The binder covers a largely helical surface on a DUF465 domain-containing protein from Pseudomonadota, where leucines, methionines and a tyrosine lie among polar and charged side chains. The binder is a nanobody, numbered sequentially along its chain rather than by an antibody scheme. All structures and binding outcomes here are computational predictions, not measurements.

Target sequence: MTVESIAVSNNQPVELFDARSRIAHLEAKVEQADYLLAEALDSSVDYEDMLRKMQMAQKTLKEALGQERELMRLA

Starting nanobody: QVQLVESGGGLVQAGGSLRLSCAASGFTFPPLLMAWYRQAPGKEREWVAAIVVRRGSTKYADSVKGRFTISRDNAKNTVYLQMNSLKPEDTAVYYCYVLSYDDYWGQGTQVTVSA

At the start, the nanobody's framework residues Tyr37 and Trp47 meet target Tyr47, while its Leu33, Val52 and Leu99, from the three CDR loops, gather around target Met54. CDR3 hydrogen-bonds to target Gln58, and salt bridges join binder Arg54 to target Asp34 and binder Asp102 to target Lys62. Each design changes the best nanobody so far, called the incumbent, and is compared with it.

## Positions 32 and 101

What happens when L32F enlarges a CDR1 side chain and Y101D puts an acid in CDR3? The calculation disfavors the pair, and the starting design stays. Binder Leu32 rests against target Leu37, Gln58 and Leu61, and binder Tyr101 against target Lys62 and Leu65. The variant cannot be placed reliably, so poor fit and lost nonpolar contact are only possible causes.

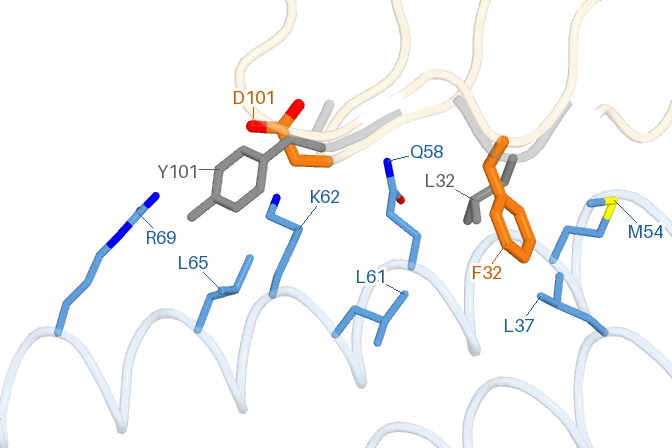
L32F/Y101D near target Leu37, Leu61 and Leu65, with old side chains gray, new ones orange and target residues blue. The close-ups each come from a single predicted structure, whose polar contacts are dashed; a bond that most other predictions lack is treated as absent in the text.

## Positions 54 and 99

How does R54H in CDR2 fare alongside L99I in CDR3? This design is disfavored and set aside. It gives up the arginine that pairs with target Asp34 and reshapes the leucine lying against target Met54, Gln55 and Gln58. No dependable model emerges to show which matters.

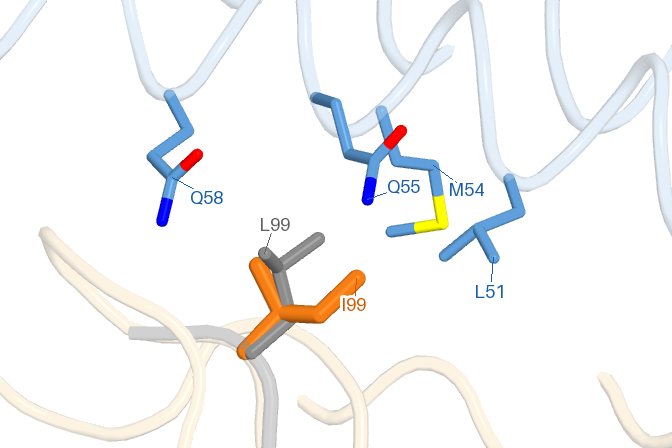
L99I overlaid on the incumbent's pose, near target Met54, Gln55 and Gln58.

## Positions 54 and 101

Suppose R54S shortens the same arginine while Y101F removes a hydroxyl from CDR3: what follows? The calculation favors this design, which becomes the incumbent. Binder Ser54 makes no lasting contact, so the salt bridge to target Asp34 appears dispensable. Binder Phe101 lies against target Leu61 and Leu65, without the tyrosine's backbone hydrogen bonds to target Gln58 and Lys62, and binder Phe29 leaves target Leu65. A plain ring plausibly suits these leucines, though either change could supply the gain.

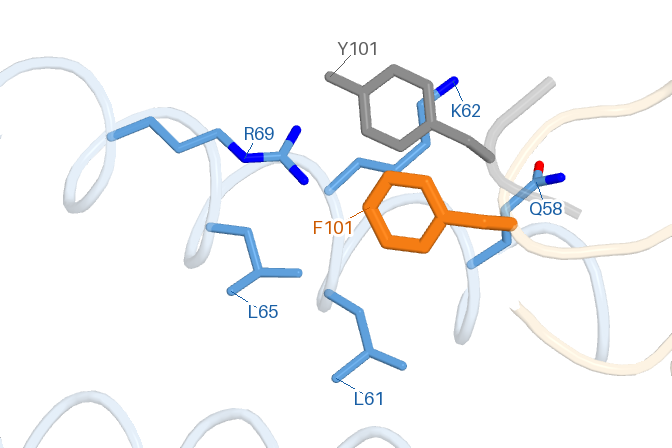
Y101F beside target Leu61, Lys62 and Leu65.

## Positions 52 and 55

What do V52L/R55Y, both in CDR2, do together? The calculation has no clear preference, so the incumbent stays. The nanobody shifts: its residue 52 trades target Leu41 for Met50 and Met54, its new Tyr55 takes over target Leu41 where the arginine had no settled partner, and its Tyr97 reaches target Leu51. The nonpolar contacts seem rearranged without net benefit.

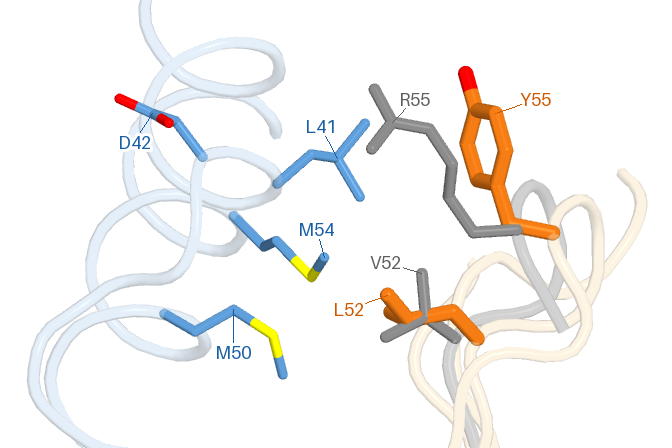
V52L/R55Y with target Leu41, Met50 and Met54.

## Positions 52 and 59

How does CDR2 respond to V52M/K59I? The design is strongly disfavored and dropped. In the incumbent, Val52 touches target Leu41 and Lys59 touches target Met50. Nonpolar replacements might seem suited to such partners, but the variant finds no convincing position on the target, leaving the cause unclear.

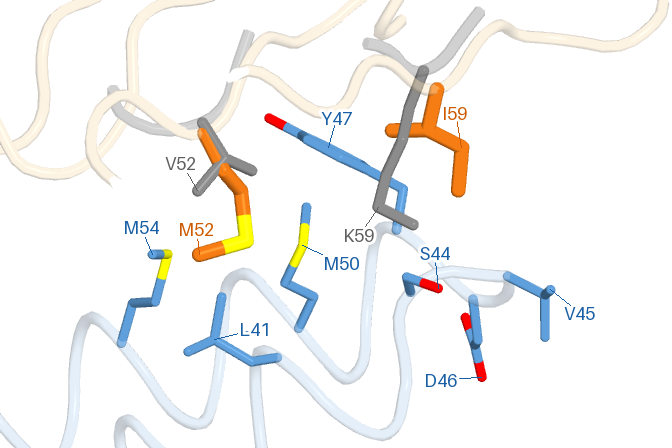
V52M/K59I among target Leu41, Tyr47 and Met50.

## Positions 52 and 102

What if V52R adds a charge to CDR2 while D102G removes one from CDR3? The calculation comes down heavily against the pair. Arginine replaces the valine beside target Leu41, and glycine cannot keep the salt bridge to target Lys62. Either could hurt, but the modelled complex is too uncertain to say.

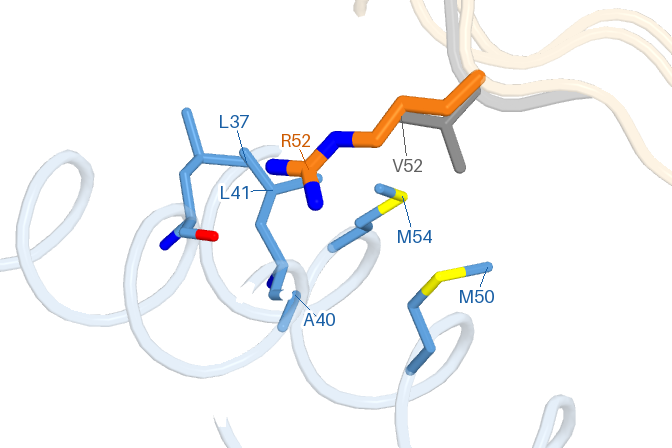
V52R overlaid on the incumbent's pose, near target Leu37, Leu41 and Met50.

## Position 100

Does S100Y, a larger side chain in CDR3, make a difference? It is neither favored nor disfavored, and serine stays. Binder Ser100 has no persistent contact, whereas Tyr100 hydrogen-bonds to target Gln58 through its backbone, which requires no ring. Binder Tyr97 gains target Leu51 as binder Phe101 loses target Leu61, perhaps an even exchange.

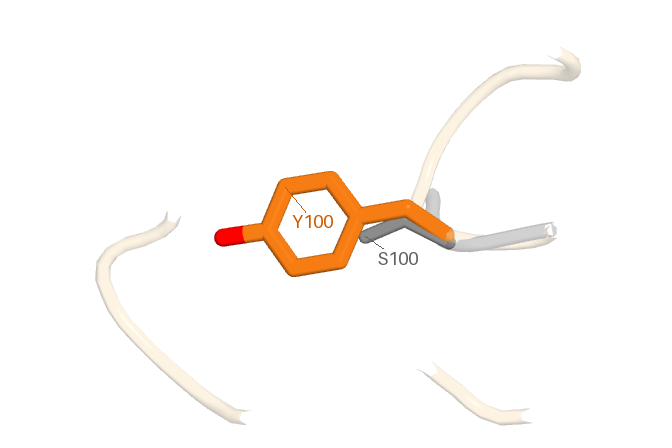
S100Y, with no target residue near enough to draw.

## Positions 32 and 52

Where does L32Y/V52N, adding polar groups to CDR1 and CDR2, lead? It leads to a design the calculation disfavors. The original leucine and valine lie against target Leu37 and Leu41, respectively. Burying polar groups beside leucines can be costly, although without a reliable structure that remains a guess.

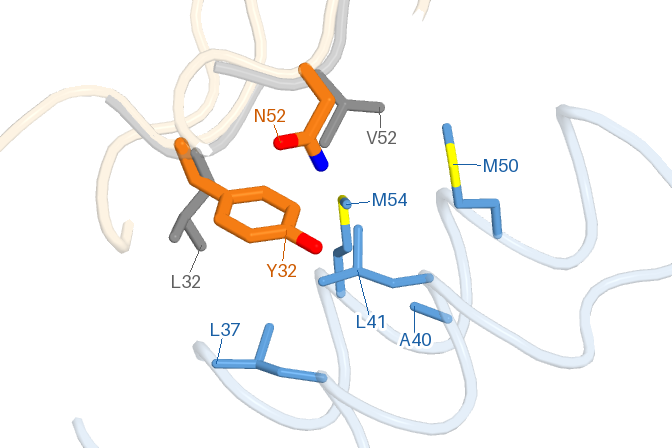
L32Y/V52N overlaid on the incumbent's pose, near target Leu37 and Leu41.

## Positions 55 and 103

What comes of removing charges from CDR2 and CDR3 with R55T/D103N? The pair is favored, and both changes carry forward. Binder residue 55 has no steady partner before or after. Binder Asp103 only grazes target Gln58, while Asn103 hydrogen-bonds to it, and binder Tyr97 gains contact with target Leu51. An amide can both donate and accept hydrogen bonds, which may suit glutamine, but its contribution is not isolated.

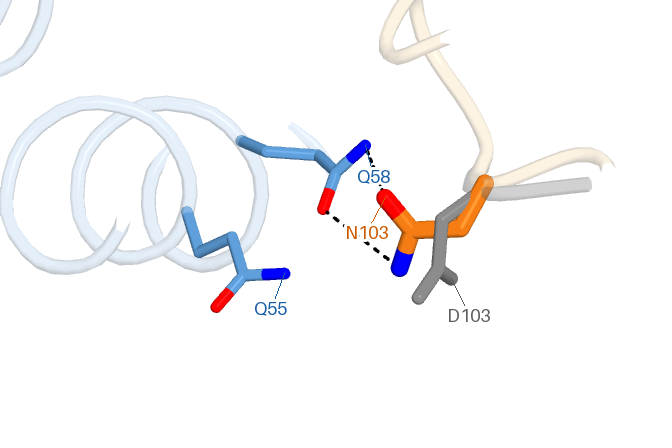
D103N beside target Gln55 and Gln58.

## Position 32

How does L32F do alone? The calculation disfavors it, so leucine remains. In this incumbent Leu32 merely brushes target Leu37, whereas phenylalanine packs against it. The contacts do not explain the result, a reminder that closer packing need not improve predicted binding.

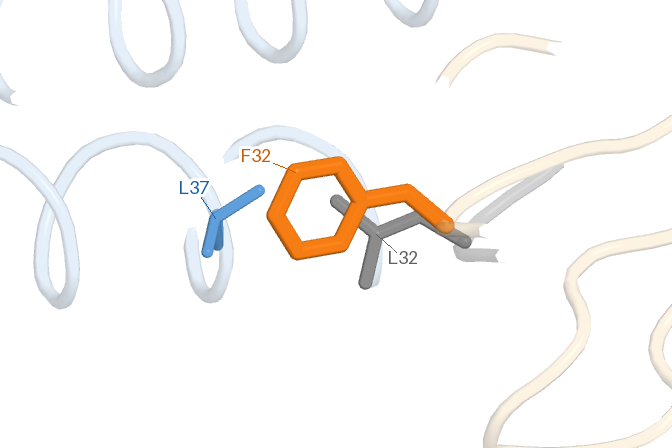
L32F next to target Leu37.

## Positions 59 and 103

What is the effect of K59D in CDR2 with N103L in CDR3? This design is strongly disfavored. Binder Lys59 lies along target Tyr47 and Met50, which a short acid would probably do poorly, and a leucine side chain cannot reproduce the hydrogen bond from binder Asn103 to target Gln58. No trustworthy pose is available to check either idea.

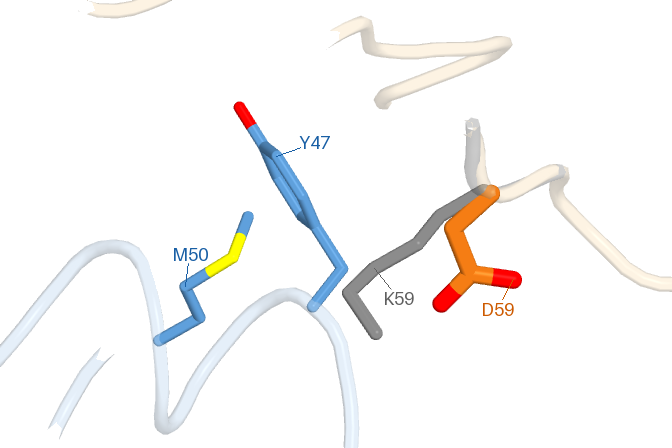
K59D overlaid on the incumbent's pose, near target Tyr47 and Met50.

## Positions 97 and 99

How is Y97D/L99I in CDR3 received? The calculation disfavors it by a wide margin. Binder Tyr97 touches target Leu51 and hydrogen-bonds to target Gln55, while binder Leu99 covers target Met54. The variant's placement is uncertain. Aspartate probably lacks the tyrosine's reach, though the isoleucine's different shape may also contribute.

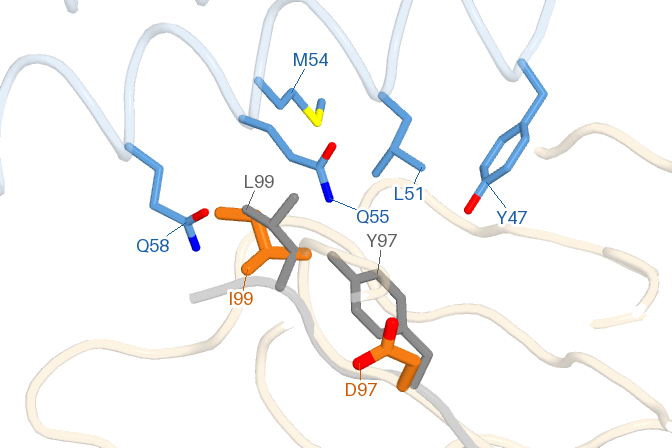
Y97D/L99I overlaid on the incumbent's pose, near target Leu51, Met54 and Gln55.

## Positions 99 and 102

What if CDR3 shrinks at one site and grows at another, through L99S/D102Y? The result is strongly disfavored. Binder residue 99 exchanges packing on target Met54 for a hydrogen bond to target Gln58, and binder Tyr102 touches target Lys62 without the former salt bridge. Binder Tyr97 also loses its bond to target Gln55. New contacts from binder Leu32 and Leu33 to the target's methionines apparently do not compensate.

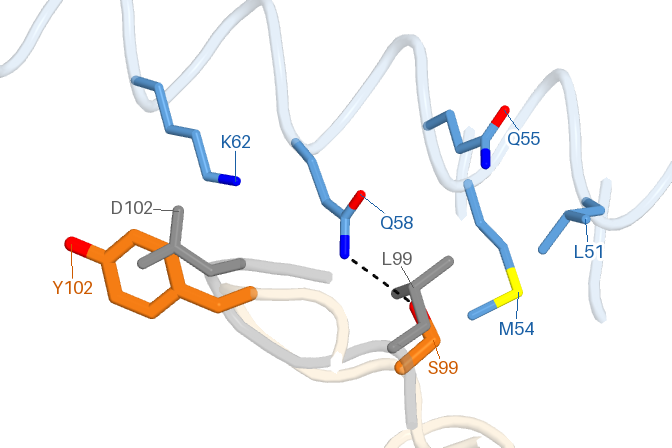
L99S/D102Y with target Met54, Gln58 and Lys62.

## Positions 33 and 35

What does L33K/A35V do in CDR1? It yields a heavily disfavored design. Binder Leu33 sits against target Tyr47, which binder Ala35 just reaches. A charge and extra bulk might disturb the fit around that ring, but the calculation settles on no clear arrangement.

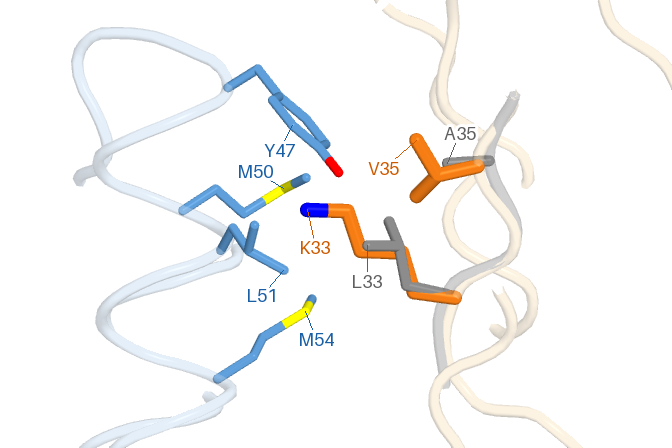
L33K/A35V overlaid on the incumbent's pose, near target Tyr47 and Met50.

## Positions 31 and 102

How does P31I in CDR1 combine with D102G in CDR3? The calculation strongly disfavors the combination. Binder residue 31 has no stable contact in either form. Binder Gly102 keeps the backbone bond to target Gln58 but loses the salt bridge to target Lys62. Binder Leu33 also leaves target Tyr47, and binder Ser100 loses its backbone bond to target Gln58. Besides the missing charge, removing proline and adding glycine may loosen the loops.

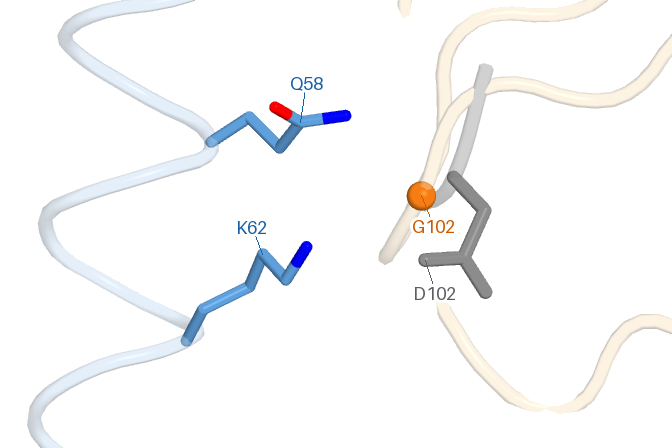
D102G beside target Gln58 and Lys62.

## Positions 33 and 54

What about L33V in CDR1 with S54L in CDR2? This pair is strongly disfavored too. Valine shortens the side chain that meets target Tyr47, and leucine enlarges one that only skims target Leu41. A gap at one site or crowding at the other is conceivable, though no credible pose confirms either.

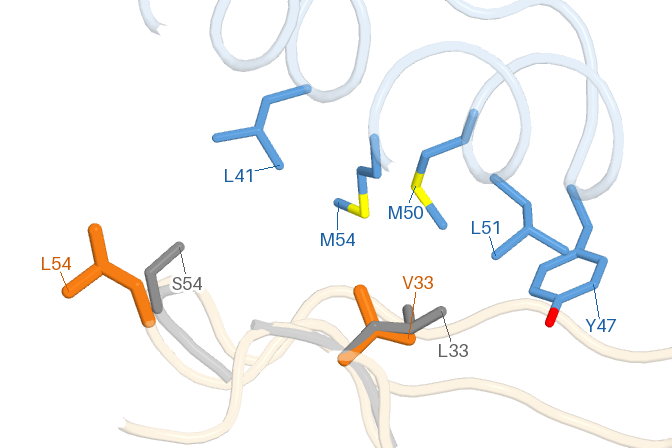
L33V/S54L overlaid on the incumbent's pose, near target Leu41 and Tyr47.

## Position 52

What does V52H in CDR2 do by itself? The calculation favors it, making this design the incumbent. Binder Val52 touches target Leu41 and Met50; histidine instead lies against target Leu37, Ala38 and Leu41 and hydrogen-bonds to both the side chain and backbone of target Asp34. Its flat, polar ring seems suited to this boundary between nonpolar and acidic surface.

The nanobody also shifts. Its Leu33 gains target Leu37 and Leu41, and its Trp47 gains target Met50, while its Leu33, Ala50 and Lys59 leave target Tyr47.

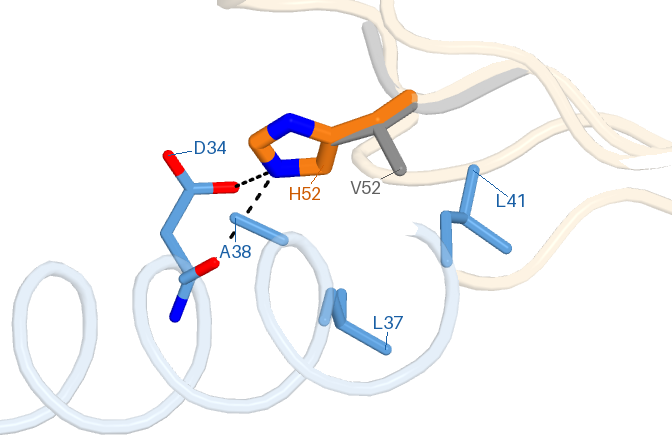
V52H with target Asp34, Leu37, Ala38 and Leu41, the earlier binder overlaid on the new pose.

## Positions 99 and 101

How does a more polar CDR3, made by L99T/F101H, compare? It is strongly disfavored. Binder Leu99 packs against target Leu37 and Met54, and binder Phe101 against target Leu61 and Leu65; their replacements make only glancing contact. As the pose moves, binder Leu33 leaves target Met54, and hydrogen bonds vanish from binder Tyr37 to target Tyr47 and from binder Lys59 to the backbone of target Ser44. Nonpolar bulk in CDR3 may help seat the whole nanobody.

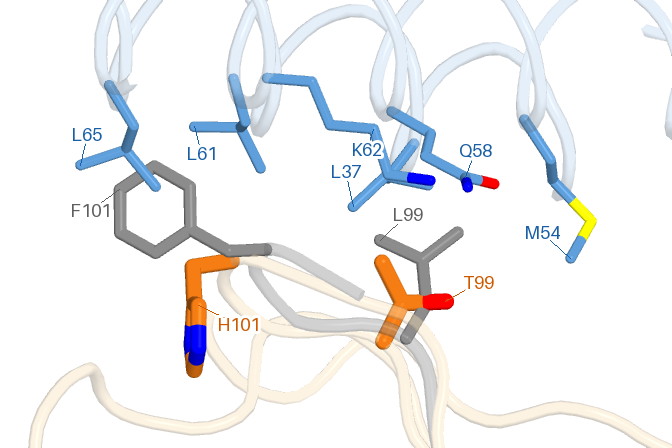
L99T/F101H with target Leu37, Met54, Leu61 and Leu65.

## Positions 29 and 52

What follows from F29S in CDR1 and H52R in CDR2? The calculation strongly disfavors them, and the incumbent stands. Serine removes the ring that touches target Val30. Arginine could in principle pair with target Asp34, but may not fit where histidine does. With no secure placement for the variant, the cause stays open.

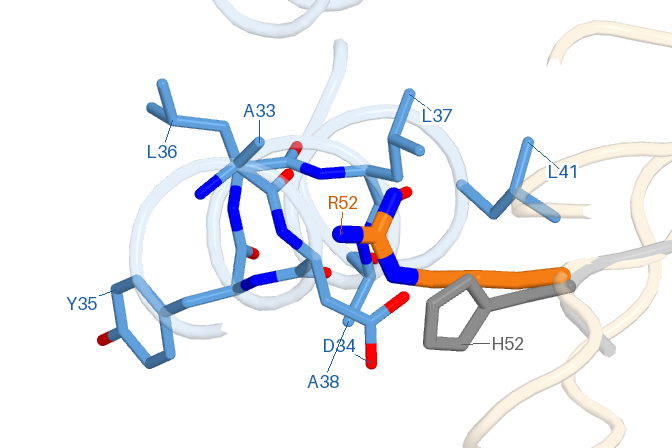
H52R overlaid on the incumbent's pose, near target Asp34, Leu37 and Leu41.

## What the target wants

The best design carries R54S/Y101F, R55T/D103N and V52H. The calculation strongly favors it over the start, with moderate confidence in its predicted interface.

Final nanobody: QVQLVESGGGLVQAGGSLRLSCAASGFTFPPLLMAWYRQAPGKEREWVAAIHVSTGSTKYADSVKGRFTISRDNAKNTVYLQMNSLKPEDTAVYYCYVLSFDNYWGQGTQVTVSA

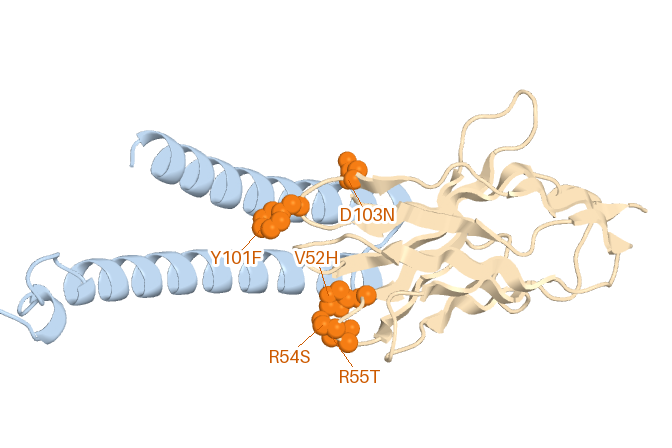
The final complex, with the target pale blue, the binder pale orange and side chains that differ from the start as orange spheres.

The predictions favor a nonpolar center, with binder leucines at 32, 33 and 99 covering target Leu37, Leu41, Met54 and Leu61, and binder Phe101 on target Leu61 and Leu65. Binder Tyr97 adds packing on target Met54, while binder Tyr37 and Trp47, never varied, meet target Tyr47.

Around that center, they favor well-placed polar groups: binder His52 at target Asp34, binder Asp102 at target Lys62, and binder Asn103 with the CDR3 backbone at target Gln58. They also favor keeping binder Lys59, which runs along target Leu41 and Met50 and bonds to the backbone of target Ser44.

The clearest lessons come from lone changes, which support histidine at binder position 52 and argue against phenylalanine at 32. Paired changes suggest, less certainly, avoiding arginine at 52, replacements for the leucines at 33 and 99, aspartate or histidine at 101, and loss of the binder's Lys59 or Asp102.